# Designing a minibinder against a bacterial MaoC-like protein

The target is a bacterial MaoC-like domain-containing protein.

Target sequence: MSMNTLFEEIAVGQSASLSTALTQDILDAFVKVSGDCNPAHTDPSYAASTPLKAVVGHGIWTASIISRILGTRFPGPGTIYLGQTLKFKRPVYLGDEITGTVTVSQKDEKGKVWLETTVMNQKGETVLEGEAVILAPTRRYALPG

Starting binder sequence: QNYAAMSYDELFRAYFQLKAEKNAIDAAMEAGEAGPNAEDDSSNLLDQMMYVLQLIGAAGAEMRRQQQ

This is the structural model for those sequences.
Amino acid sequence: MSMNTLFEEIAVGQSASLSTALTQDILDAFVKVSGDCNPAHTDPSYAASTPLKAVVGHGIWTASIISRILGTRFPGPGTIYLGQTLKFKRPVYLGDEITGTVTVSQKDEKGKVWLETTVMNQKGETVLEGEAVILAPTRRYALPG
Amino acid sequence: QNYAAMSYDELFRAYFQLKAEKNAIDAAMEAGEAGPNAEDDSSNLLDQMMYVLQLIGAAGAEMRRQQQ
Repeated sequence: MSMNTLFEEIAVGQSASLSTALTQDILDAFVKVSGDCNPAHTDPSYAASTPLKAVVGHGIWTASIISRILGTRFPGPGTIYLGQTLKFKRPVYLGDEITGTVTVSQKDEKGKVWLETTVMNQKGETVLEGEAVILAPTRRYALPG
Repeated sequence: QNYAAMSYDELFRAYFQLKAEKNAIDAAMEAGEAGPNAEDDSSNLLDQMMYVLQLIGAAGAEMRRQQQ
């Protein structure tokens, strides 16, 4: 049974990763949930006419893998997500696999943790980078399934 | 730079120096003022930052073992 990581157990340099794919179902769900129906995300003919040349995922959806890692893997449940900076480097296309990685860069003495956060596509290209700030867990919880 | 020979404190300073250099290059690129190598330089700095963080992790683990 896998457990979350408490503040005192977190070390600078500690890292965790997670991969997922941008499927049509995920894209459609994110349009519905966000309301972001820009035709770059929804209309293949329109998207083909843009400089990006094909339907692209939402940059904020790509960033959401960071939240998934922090909330469900490392540190896991009990984490409070305080802030996130983002620089979008490359588009994510339908069918791409993305891998998010969080790496602890700093801790204070009061429960705050800073993490370098990156997301790469299946070609090893960085699609976004940034920094997360969290309050680390203080109570033990099991990781969700 | 031989990061592997650095102490924990030296590595920490190196990480923040690399981050400051990357932020400056990134700001210059956003302003349209960067030189022709800026994208590659920024990417190399990120790689070095991640390597230094790995070394900080190893050095910290060694320090904790020596305290036991």

All structures and outcomes here are computed predictions, untested by experiment.

## Around target Val12, Ser105 and Glu116

The starting binder serves as the template, the best design so far. The first mutant puts phenylalanine in place of Ile56, a residue on the binder's second helix that rests against target Val12. The edit is predicted to be very harmful. The mutant cannot be placed reliably on the target, perhaps because a rigid ring does not fit where isoleucine does.

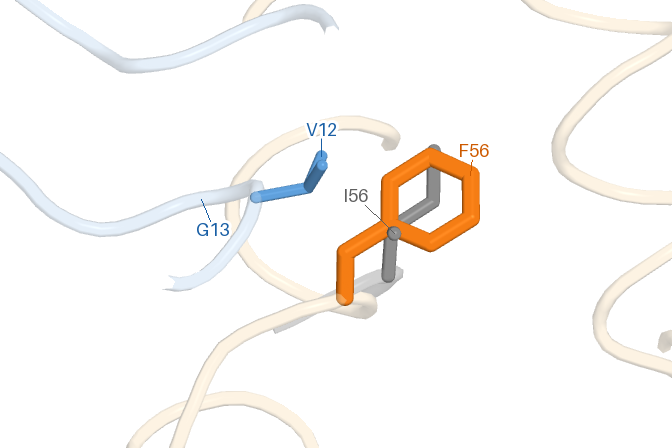
Phenylalanine (orange) in place of Ile56 (gray) near target Val12 and Gly13 (blue), with the mutant overlaid on the template's pose. Each close-up shows one of several predicted models, with close polar atoms joined by dashes; the text follows the consensus of the predictions, so the two can differ.

The next mutant has asparagine in place of Tyr15 and leucine in place of Gly57. Tyr15, on the first helix, lies against target Ser105 and Glu116 and hydrogen-bonds to the latter, while Gly57 grazes target Val12 and Gly13. The pair is predicted to be severely damaging, and no dependable pose emerges. Losing the ring or crowding the space beside the glycine could be responsible.

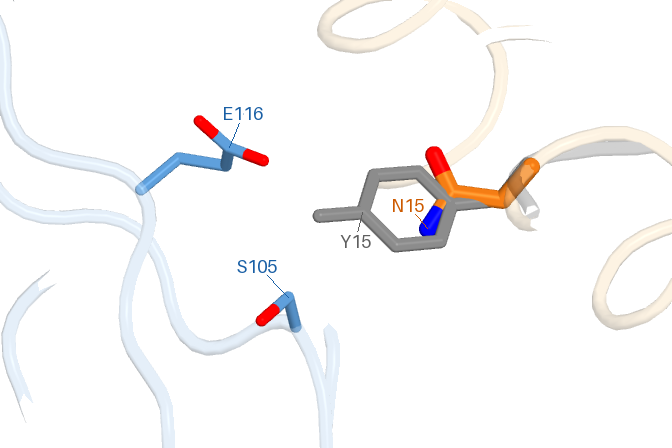
Asparagine in place of Tyr15 near target Ser105 and Glu116, overlaid on the template's pose.

Another mutant combines leucine in place of Tyr15 with aspartate in place of Glu30, which only brushes target Lys87. It is predicted to bind worse. Leu15 hardly reaches Ser105 and loses Glu116, while Asp30 takes over a salt bridge to Lys87 from binder Asp26. Tyrosine's reach and hydroxyl are probably missed, although neither mutant tests this position alone.

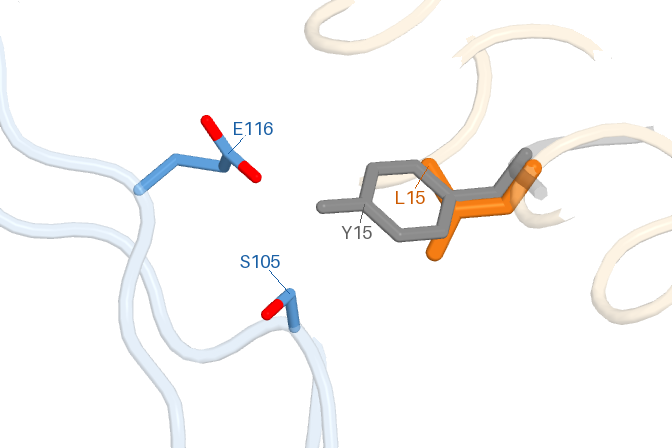
Leucine in place of Tyr15, with target Ser105 and Glu116.

## Around target Lys87, Lys89 and Glu129

Lysine in place of Phe12 comes together with tyrosine in place of Lys22, both on the first helix. Phe12 touches target Val12, and Lys22 forms a salt bridge with target Glu129 close to the like charges of target Lys87 and Lys89. The combination is predicted to be harmful. Lys12 makes no lasting contact, while Tyr22 lies against Glu129 and hydrogen-bonds to it and to Lys89. These neutral bonds may be a poor substitute for a charge pair, but either edit could contribute.

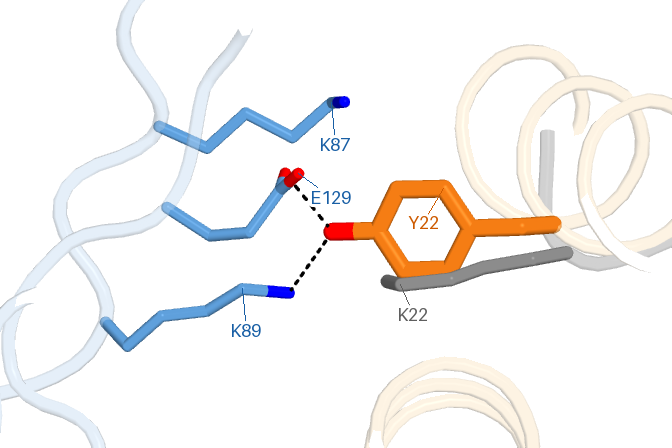
Tyrosine in place of Lys22, with target Lys87, Lys89 and Glu129.

The following mutant carries arginine in place of Glu39, which has no stable partner on the target, and tyrosine in place of Ile56, the neighbor of target Val12. It is predicted to bind far worse, and its position on the target is uncertain. The result echoes phenylalanine at 56 and suggests that rings fit poorly there, though Arg39 may add to the loss.

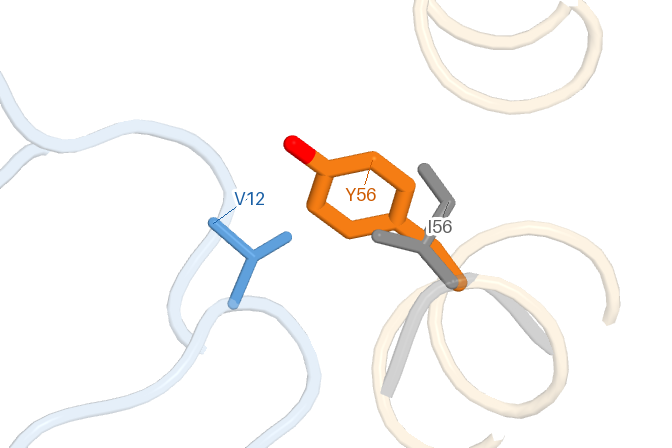
Tyrosine in place of Ile56 near target Val12, overlaid on the template's pose.

Binder Asp26, on the first helix, forms a salt bridge with target Lys87 and sits near the like charge of target Glu129. Glutamate in place of Asp26 is predicted to be advantageous. Glu26, still near Glu129, lies along Lys87 and pairs with target Lys89. Binder Glu30 now pairs with Lys87, and binder Glu39 with Lys89. The extra methylene appears to let the binder's acids engage both lysines. This mutant becomes the template.

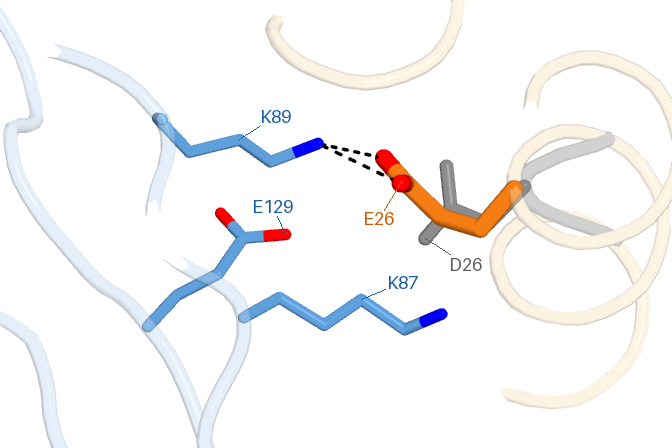
Glutamate in place of Asp26, with target Lys87, Lys89 and Glu129.

Next comes aspartate in place of Ser43, a second-helix residue with no persistent target contact. This edit is predicted to be damaging. Asp43 lies near target Glu129, and repulsion between them plausibly outweighs a salt bridge gained between binder Glu26 and target Lys87.

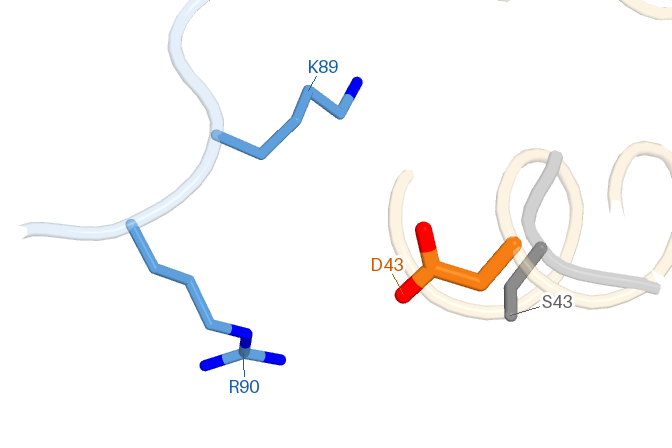
Aspartate in place of Ser43, with target Lys89 and Arg90.

## Around target Val12, Gln106 and Glu116

One mutant pairs arginine in place of Phe12, which touches target Val12, with lysine in place of Ala59, which stays clear of the target. Together they are predicted to be helpful. Arg12 keeps the Val12 contact, and Lys59 finds no partner. On the second helix, Leu46, Met50 and Leu53 gain contacts with target Glu129, Thr103 and Glu116, respectively. Closer seating of that helix may explain the gain, which cannot be assigned to either edit. Both enter the template.

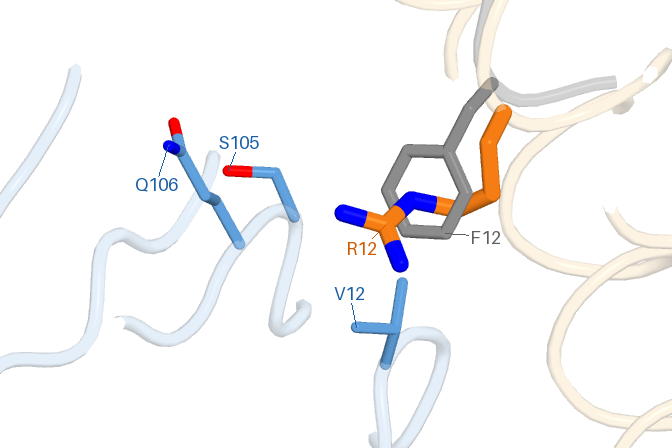
Arginine in place of Phe12, with target Val12, Ser105 and Gln106.

Binder Met49, on the second helix, now rests against target Glu116. With glutamine in place of Met49, the mutant is predicted to bind worse. Gln49 hydrogen-bonds to Glu116, but that bond may not repay the cost of stripping water from the amide and losing methionine's nonpolar packing.

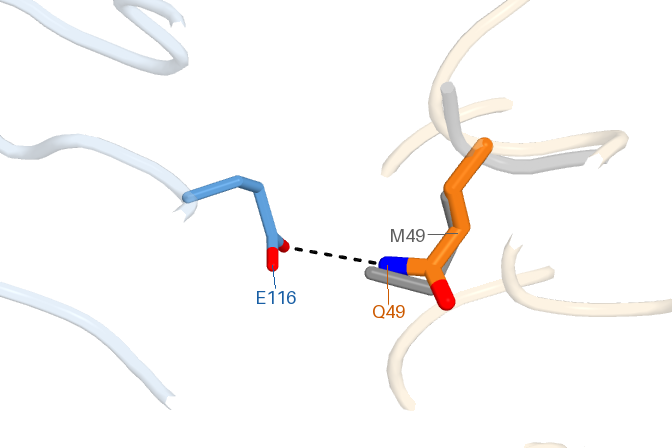
Glutamine in place of Met49, with target Glu116.

Glutamate in place of Arg12 is tested with aspartate in place of Glu39. Arg12 touches target Val12, and Glu39 pairs with target Lys89. The edits are predicted to be harmless, with no clear gain, so the template stands. Asp39 keeps the salt bridge, while Glu12 leaves Val12. Neither a positive charge nor a target contact seems essential at position 12.

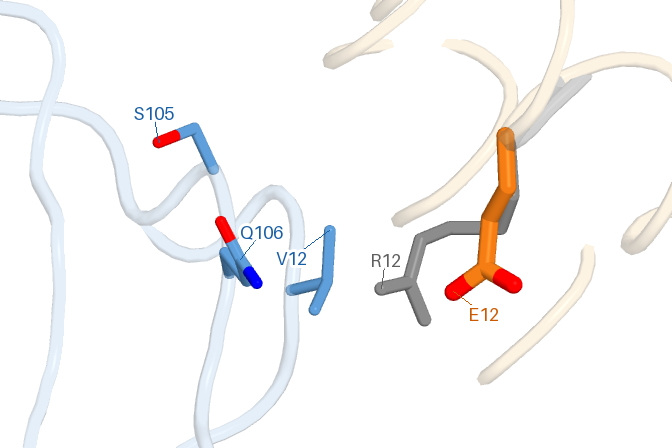
Glutamate in place of Arg12, with target Val12, Ser105 and Gln106.

On the first helix, Phe16 lies against target Gln106, and Lys19 forms salt bridges with target Glu116 and Glu131. Tryptophan in place of Phe16, together with serine in place of Lys19, is predicted to be highly damaging. Trp16 still meets Gln106, but Ser19 reaches neither acid. The lost charge pairing is the likelier cause, although the larger ring could also play a part.

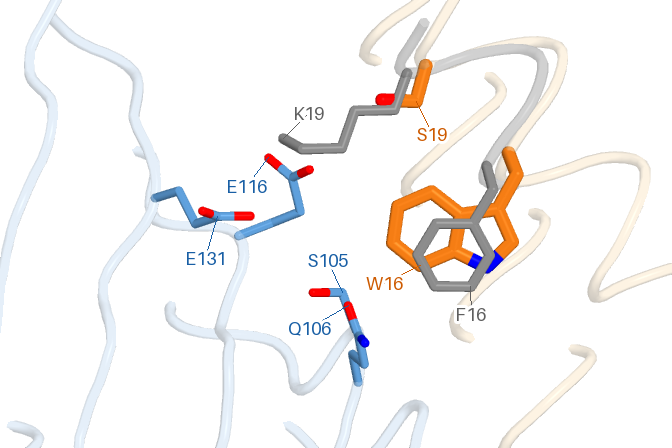
Tryptophan in place of Phe16 and serine in place of Lys19, with target Ser105, Gln106, Glu116 and Glu131.

## Along the faces of both helices

A further mutant has lysine in place of Glu26, which pairs with target Lys89, and alanine in place of Ser42, which skims target Glu129. It is predicted to bind worse. Neither new residue holds a target contact. Binder Glu30 loses target Lys87, and binder Glu39 switches from Lys89 to Lys87, while binder Ser43 hydrogen-bonds to Lys89. Reversing the charge at 26 probably unsettles the salt-bridge network, though the effect of Ala42 is not separated out.

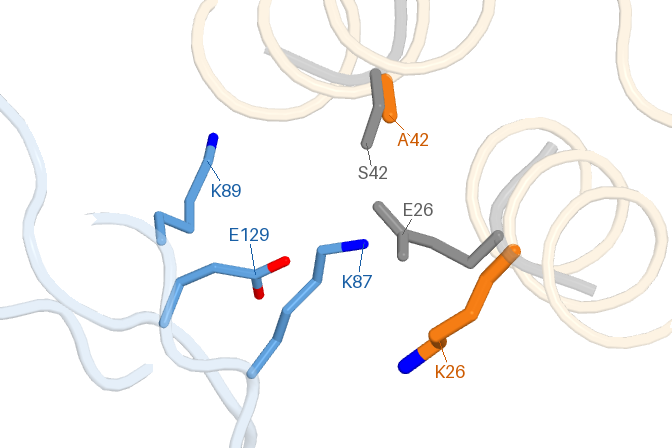
Lysine in place of Glu26 and alanine in place of Ser42, with target Lys87, Lys89 and Glu129.

Asparagine in place of Phe16 changes only the residue lying against target Gln106. The edit is predicted to be tolerated, performing about as well as the template, which is kept. Asn16 loses that contact, and binder Glu26 gains a salt bridge with target Lys87. The ring seems dispensable, which strengthens the case that losing Lys19 hurt the earlier double mutant.

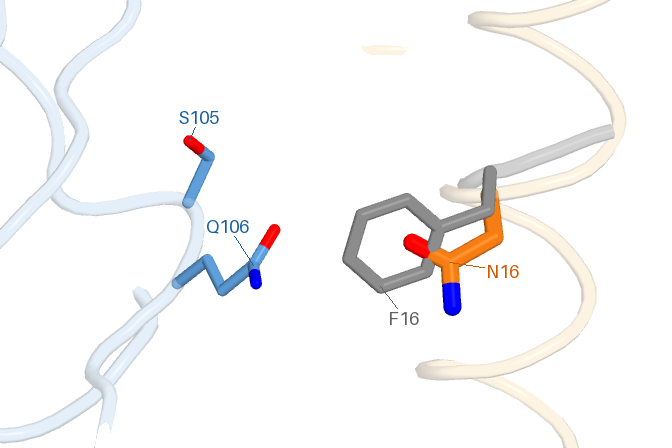
Asparagine in place of Phe16, with target Ser105 and Gln106.

Leu46, on the second helix, sits against target Thr118 and Glu129. Tyrosine in place of Leu46 is predicted to be very harmful. Tyr46 hydrogen-bonds to Thr118 and contacts target Glu116 instead of Glu129, while binder Arg12 comes away from target Val12. The longer ring may shift the binder on the strands, at a cost the hydrogen bond cannot offset.

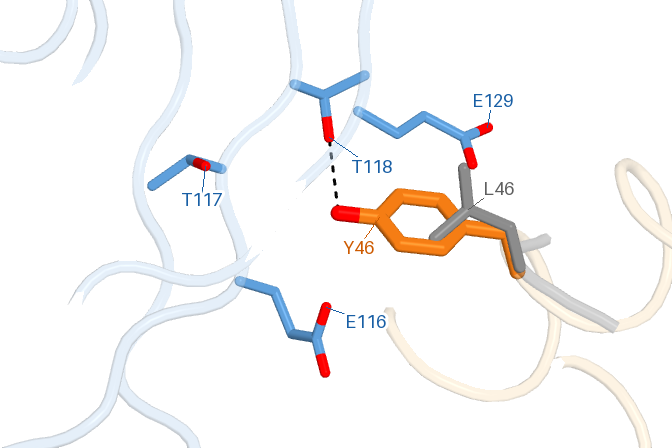
Tyrosine in place of Leu46, with target Glu116, Thr117, Thr118 and Glu129.

Farther along that helix, Leu53 spans target Thr103, Ser105 and Glu116. Valine in place of Leu53 gives a mutant predicted to bind much worse. Val53 reaches only Ser105, despite which binder Tyr15 gains a hydrogen bond to that serine and binder Gln54 gains one to the backbone of target Gly13. Valine is probably too short to cover the patch, and its branching near the backbone also suits a helix less well.

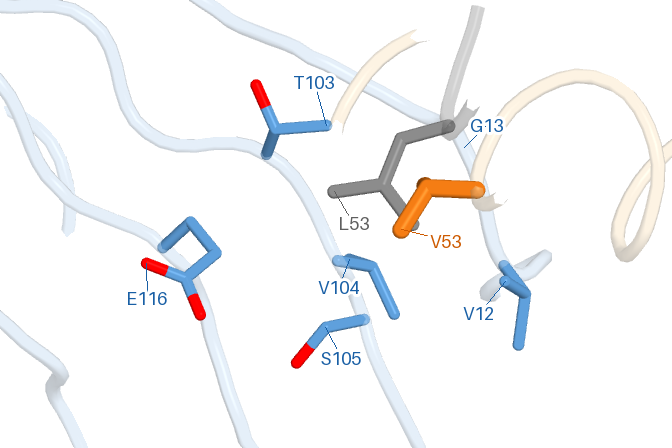
Valine in place of Leu53, with target Val12, Gly13, Thr103, Val104, Ser105 and Glu116.

Tryptophan in place of Arg12 is combined with histidine in place of Phe16, changing the residues that touch target Val12 and Gln106. The pair is predicted to be severely damaging. Trp12 retains Val12, while His16 loses Gln106. Since Asn16 gives up the same contact without penalty, the contacts do not explain this result.

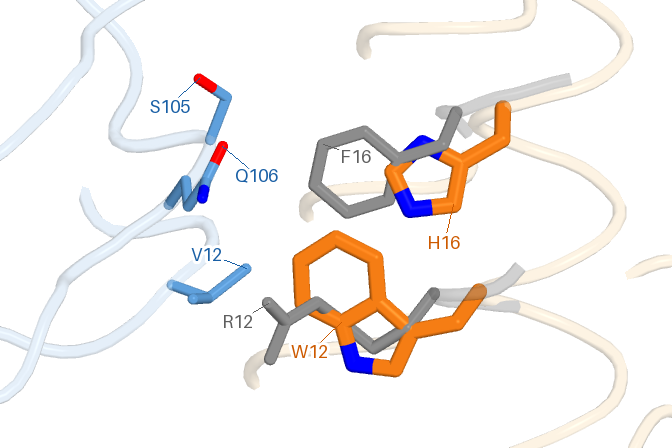
Tryptophan in place of Arg12 and histidine in place of Phe16, with target Val12, Ser105 and Gln106.

Binder Lys22 pairs with target Glu129 while lying near target Lys89. With serine in place of Lys22, the mutant is predicted to bind far worse. Ser22 makes no sustained contact, and binder Glu39 loses its salt bridge to Lys89. The pairing with Glu129 appears to be worth more than relief from the neighboring positive charge, consistent with the Tyr22 mutant.

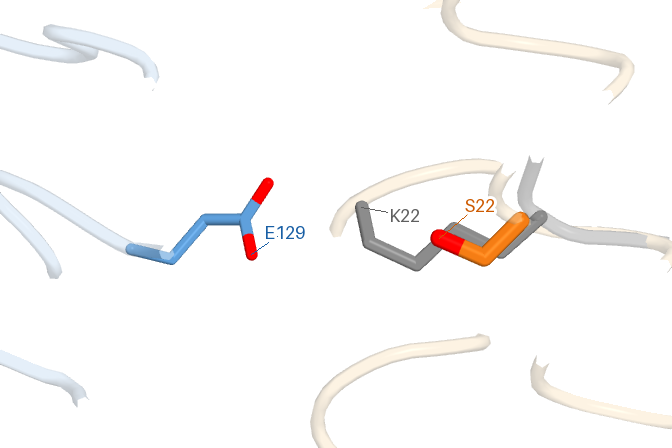
Serine in place of Lys22, with target Glu129.

## The whole interface

The best design carries arginine in place of Phe12, glutamate in place of Asp26 and lysine in place of Ala59. It is predicted to bind far better than the starting binder, and its modelled interface is confident.

Final binder sequence: QNYAAMSYDELRRAYFQLKAEKNAIEAAMEAGEAGPNAEDDSSNLLDQMMYVLQLIGAKGAEMRRQQQ

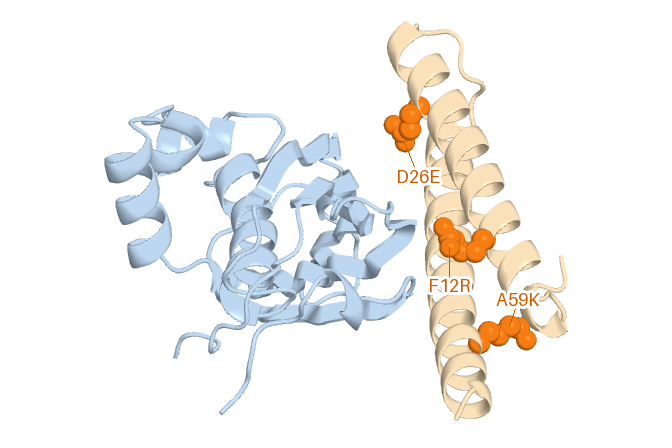
The final complex, with the target in pale blue, the binder in pale orange and the side chains that differ from the start as orange spheres.

The predictions favor flexible, nonpolar side chains of moderate size on the binder's second helix. Leu46, Met49 and Leu53 cover the target strands around Thr103, Ser105, Glu116 and Thr118, alongside Met50, and Ile56 meets the loop at target Val12. Rings at 46 or 56, a shorter residue at 53 and an amide at 49 are best avoided, even when they bring a hydrogen bond.

From the first helix, the predictions favor long side chains with complementary charges: Lys22 for target Glu129, and Glu26, supported by Glu30 and an acid at 39 on the second helix, for target Lys87 and Lys89. Tyr15 against target Ser105 and Glu116, and Lys19 beside target Glu116 and Glu131, also seem worth keeping, though both were changed only alongside other edits. An acid at 43 is disfavored, as probably is a positive charge at 26. Binder positions 12 and 16 can each give up their target contact, but both mutants with tryptophan at one of them are predicted to bind far worse.